# Design review: a minibinder against Blastopirellula RNA polymerase subunit alpha

The target is the alpha subunit of DNA-directed RNA polymerase from Blastopirellula, possibly a single domain of it.

Target sequence: MTRIPLNAAAQESESLMSKLEMSTAEIGLTVRTTNCLEERGIFTVRDLLNCTRADLLSISNFGEKTLEEVYASLESIGFYRKARQAMAV

The binder is a helical miniprotein of 88 residues.

Starting sequence: SKEEVEEVKREMKEEFAEQLSKLKAAADNLPLAKFYYKQALRVVGGKMIEIKRVGGKITPEDMELRRELVSEAGDVFDKIEAAHAAAQ

The site on the target combines helical residues (A25, E26, V31, N35, E38, E39 and D47) with loop residues (S23, L29, G41, F43 and T44). The binder faces it with helix 2, helix 3 and the loop between them. All structures and binding effects here are computed from modelled interfaces, not measured. Each variant makes one mutation in the template, meaning the best design so far.

## 1. P60->E

Where P60->E is made, the binder's predicted affinity is essentially preserved. Neither proline nor glutamate at this helix 3 position keeps a steady contact with the target, which probably explains the indifference. The template keeps P60.

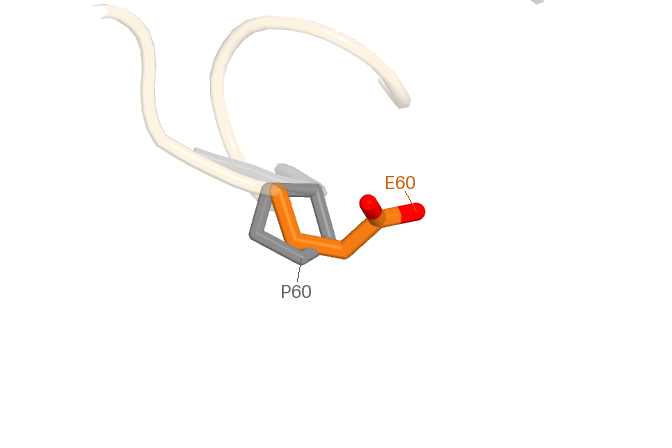
P60->E, with the old side chain gray and the new one orange; target residues, blue in the close-ups, are too distant to appear here. Dashes in these pictures mark polar contacts in a single prediction; the text goes by what most predictions agree on, which may be fewer bonds.

## 2. R67->I

The bottom line on R67->I is poorer predicted binding. In the starting design, R67 on helix 3 forms a salt bridge with target E39. Isoleucine has no charge to offer that carboxylate, and the variant cannot be placed on the target with confidence. The lost ion pair is a plausible contributor, and R67 stays.

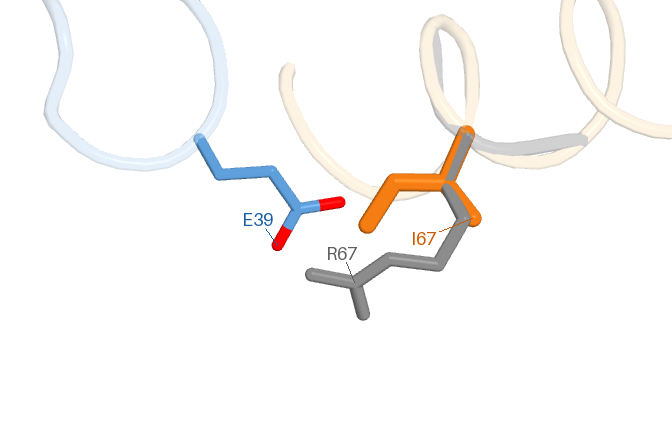
R67->I beside target E39, with the variant laid onto the template's pose.

## 3. R42->I

The R42->I variant is a keeper, predicted to bind the target better. R42 on helix 2 only grazes target A25 and E26, whereas isoleucine packs against both. Binder K38 also gains a hydrogen bond to the backbone of target L29. A compact hydrophobic side chain seems to suit the alanine methyl and the aliphatic stem of the glutamate better than a long, flexible cation. This variant becomes the template.

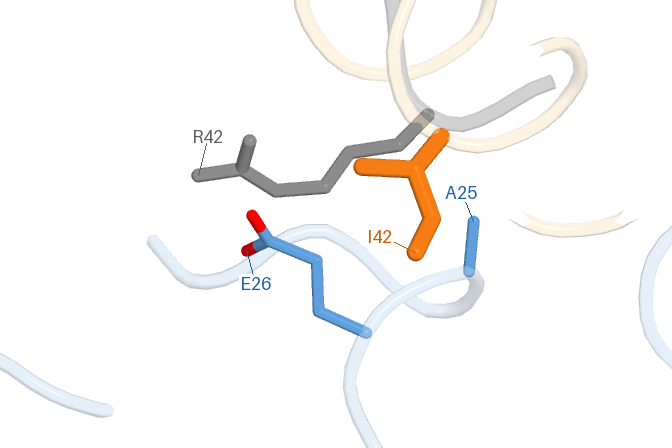
R42->I with target A25 and E26.

## 4. G45->L

Relative to the template, G45->L is expected to bind far worse. G45 on helix 2 lightly brushes target S23 and E38, and with leucine there the complex has no reliable modelled arrangement. The likely reason is steric: glycine lets the helix lie close to the target, leaving little room for a bulky side chain. G45 is retained.

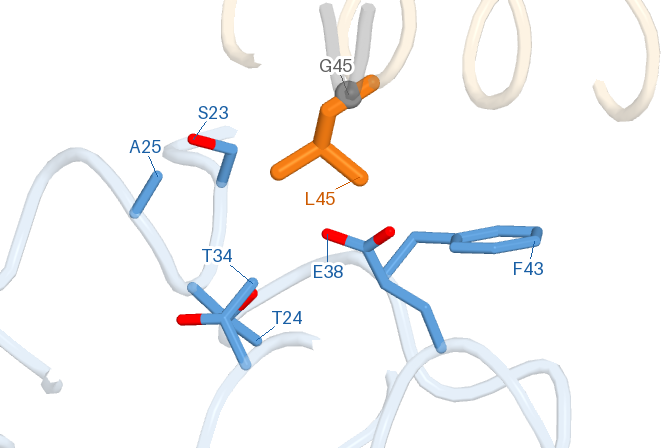
G45->L among target S23, T24, A25, T34, E38 and F43.

## 5. R66->I

Following R66->I, the modelled complex shows severely impaired binding. R66 on helix 3 hydrogen-bonds to target N35, forms a salt bridge with target E38, and packs against both E38 and F43. Isoleucine can supply neither polar interaction, which may be why no convincing pose emerges. The template keeps R66.

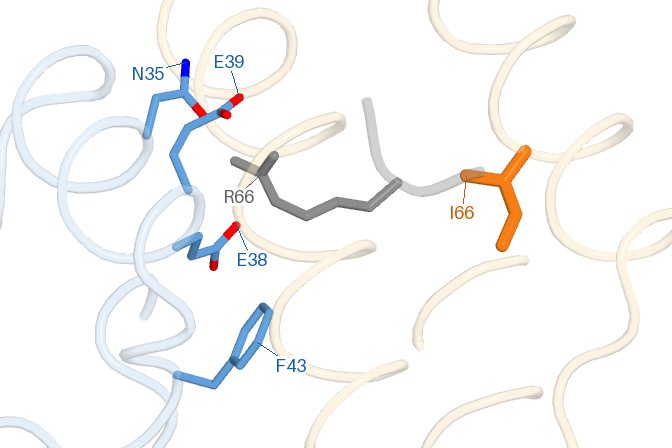
R66->I overlaid on the template's pose, with target N35, E38, E39 and F43.

## 6. K52->R

Where K52->R is made, predicted affinity climbs sharply. K52 on helix 2 scarcely reaches target D47, but arginine forms a salt bridge with it. Since the charge is unchanged, the gain probably comes from geometry: the guanidinium group extends farther and can present paired hydrogen-bond donors to a carboxylate. The template now carries both I42 and R52.

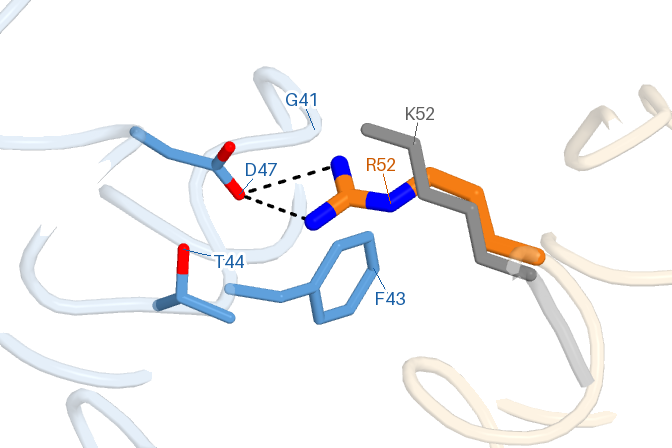
K52->R with target G41, F43, T44 and D47.

## 7. R52->M

The verdict on R52->M is much poorer predicted binding. The salt bridge to target D47 disappears, methionine finds no lasting contact, and binder loop residue I58 stops packing against target F43. A new salt bridge between binder R53 and target E21 evidently does not compensate. A long side chain without the charge appears insufficient, so R52 stays.

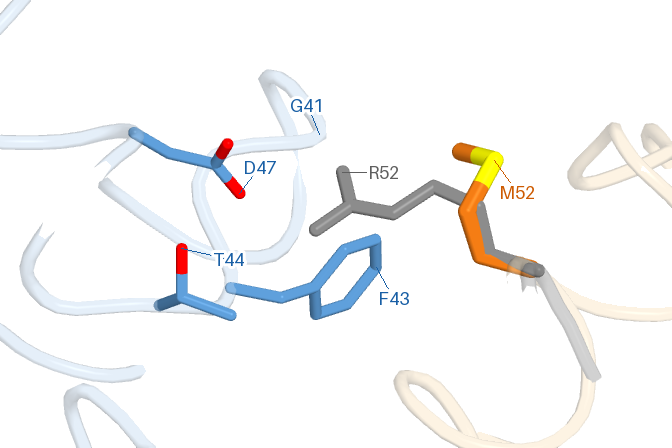
R52->M near target G41, F43, T44 and D47.

## 8. R66->H

The R66->H variant is one to drop, with far worse computed binding. Histidine still packs against target E38 and F43 and makes a hydrogen bond to E38. It lacks, however, arginine's salt bridge to E38 and hydrogen bond to target N35. This suggests that the position needs charge and reach as well as packing.

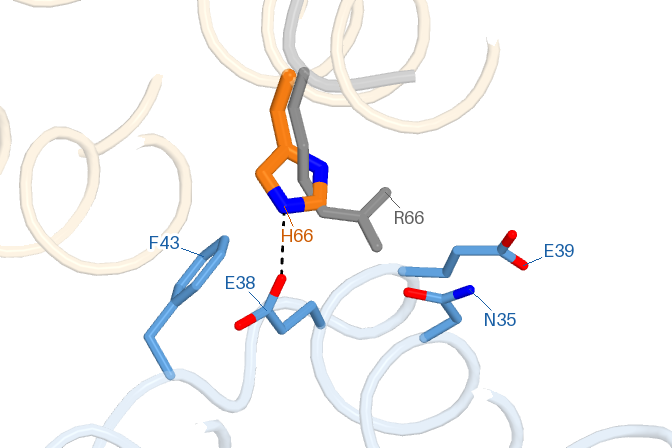
R66->H with target N35, E38, E39 and F43.

## 9. R52->F

Compared with the template, R52->F is predicted to bind far worse. Phenylalanine cannot reproduce the salt bridge to target D47, and the variant's placement is uncertain. A rigid nonpolar ring is presumably a poor neighbour for a carboxylate, which needs water or polar partners. R52 remains.

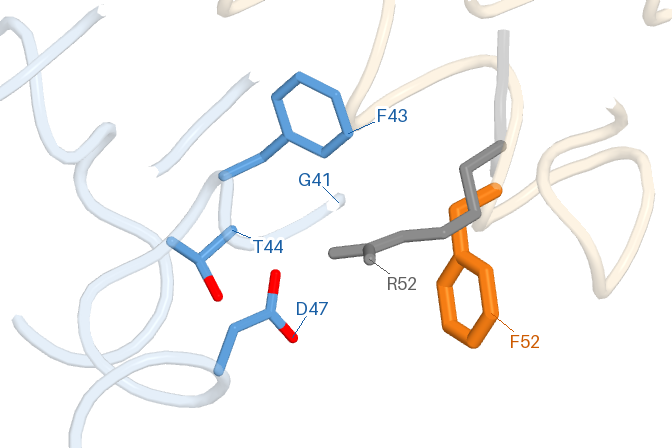
R52->F alongside target G41, F43, T44 and D47.

## 10. I42->Y

Following I42->Y, the complex shows weaker predicted binding. Isoleucine rests against target A25 and E26, while tyrosine holds only the A25 contact. The larger, flat ring apparently fits this patch less well than a branched aliphatic group. The template keeps I42.

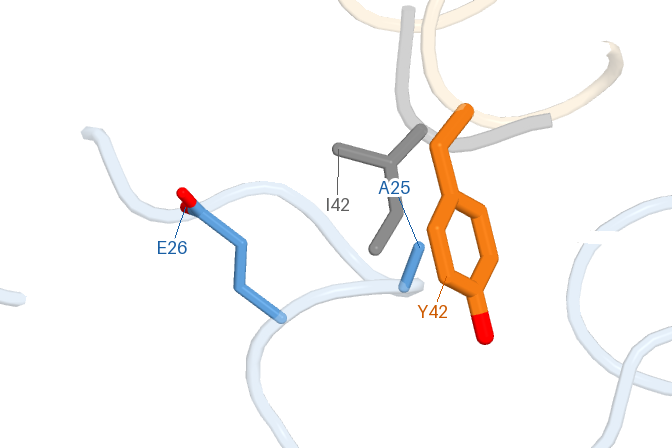
I42->Y next to target A25 and E26.

## 11. R52->W

With R52->W in place, computed affinity falls steeply. Tryptophan removes the charge that pairs with target D47, and no trustworthy bound pose results. As with methionine and phenylalanine, hydrophobic bulk seems no substitute for the ion pair, even with an indole NH available as a donor. The mutation is not carried forward.

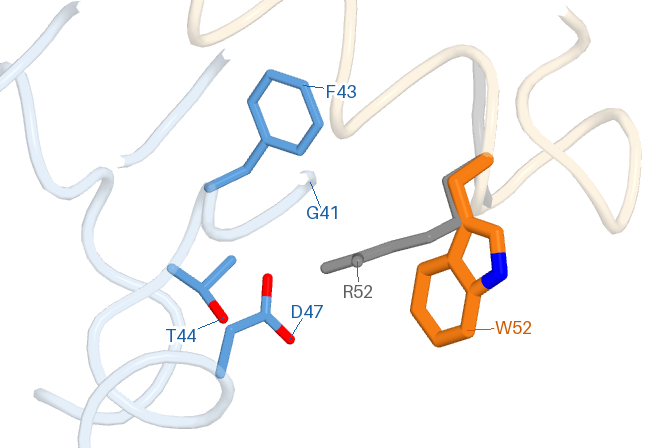
R52->W superposed on the template's pose, with target G41, F43, T44 and D47.

## 12. E50->A

The bottom line on E50->A is that predicted binding is about the same. Although it lies on helix 2, next to the interface residue I49, E50 makes no persistent contact with the target, and neither does alanine. Its charge appears to matter little for binding. The template is unchanged.

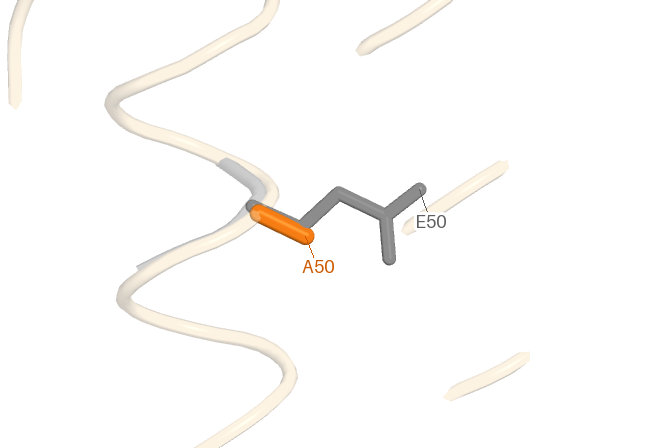
E50->A, with no target residue near enough to draw.

## 13. R66->D

The R66->D variant is dropped, as it is predicted to bind far worse. Arginine's contacts with target N35, E38 and F43 give way to a complex that cannot be modelled confidently. Aspartate is short and places a negative charge near target E38 and E39, so repulsion may add to the loss. Isoleucine and histidine also fare badly, which points to the missing arginine interactions as the shared cause.

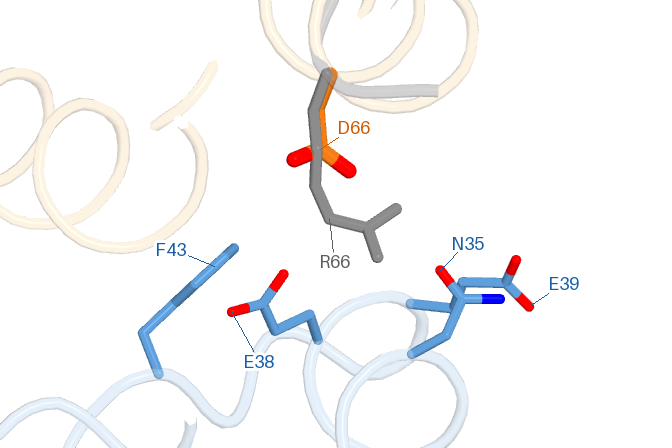
R66->D laid onto the template's pose, with target N35, E38, E39 and F43.

## 14. Y37->M

Relative to the template, Y37->M is expected to bind about equally well. Both side chains pack from helix 2 against target V31, suggesting that this contact needs nonpolar surface but no aromatic ring. The variant adds packing of binder K38 against target T34, and of binder L41 against target T34 and N35, without a clear benefit. Y37 stays.

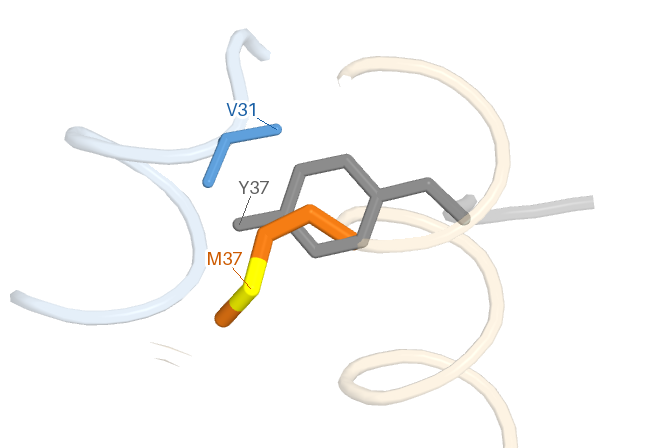
Y37->M beside target V31.

## 15. R67->W

Following R67->W, the modelled complex shows greatly impaired binding. In the current template, R67 no longer holds a steady contact with the target, and tryptophan makes none either, so direct contacts do not explain the result. Elsewhere, binder I58 and R66 both lose their packing against target F43. The bulky ring may disturb how helix 3 and the adjoining loop sit. R67 is retained.

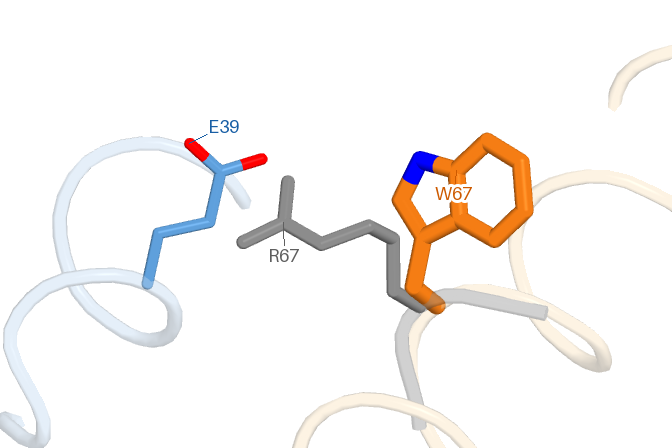
R67->W with target E39.

## 16. M48->L

Where M48->L is made, predicted affinity drops. Leucine at this helix 2 position still packs against target F43, as methionine does, but binder R66 loses its own contact with that ring. The unbranched, flexible methionine may let neighbouring side chains share F43 more easily. The template keeps M48.

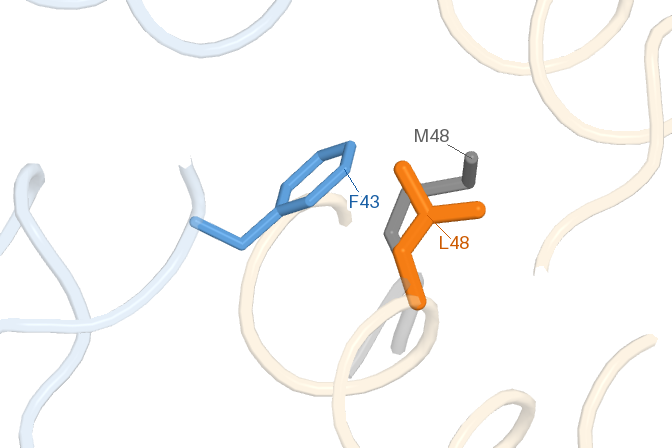
M48->L next to target F43.

## 17. A82->E

The verdict on A82->E is no appreciable change in predicted binding. The position lies toward the end of helix 3, where neither alanine nor glutamate steadily engages the target. The added charge is probably too remote to matter, and A82 stays.

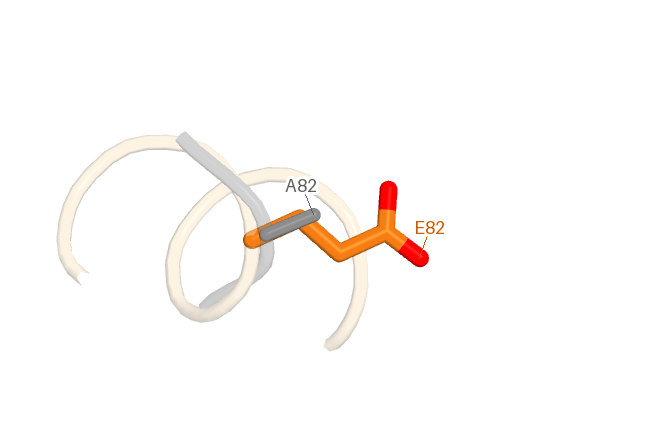
A82->E, with no target residue within drawing range.

## The best design and what the target wants

The best design overall carries R42->I and K52->R. It is predicted to bind far better than the starting design, and its interface is modelled with confidence.

Final sequence: SKEEVEEVKREMKEEFAEQLSKLKAAADNLPLAKFYYKQALIVVGGKMIEIRRVGGKITPEDMELRRELVSEAGDVFDKIEAAHAAAQ

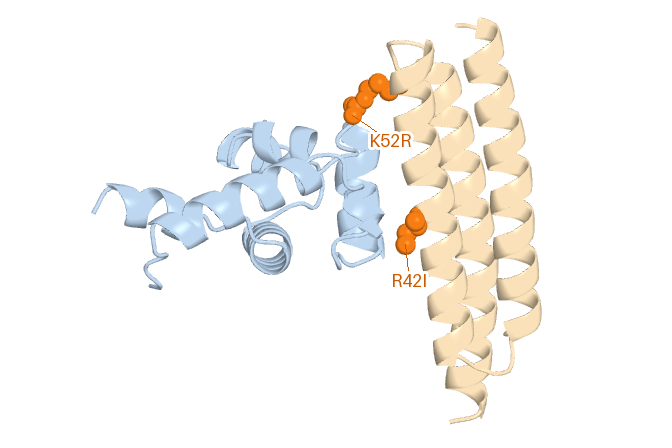
The whole final complex, with the target pale blue, the binder pale orange and the side chains that differ from the start shown as orange spheres.

The predictions favor two binder arginines facing acidic target residues: R52 paired with D47, and R66 paired with E38 while hydrogen-bonding to N35. Every alternative tried at either position is computed to bind far worse, including lysine at 52.

They also favor nonpolar packing around target F43, supplied by binder M48, I49, I58 and M63 together with R66. Methionine is preferred to leucine at 48. Binder I49 also touches target S23 and T44, and M63 touches target E39, although these two and I58 are untested by mutation.

Along the binder's helix 2, position 42 does best with compact isoleucine against target A25 and E26, accompanied by the hydrogen bond from binder K38 to the backbone of target L29. Binder Y37 and L41 cover target V31, with methionine about as good at 37.

The predictions argue against bulk at binder G45, tyrosine or arginine at 42, and hydrophobic replacements for R67, even when that arginine shows no direct contact. Binder positions 50, 60 and 82 tolerate the mutations tried but offer no predicted gain.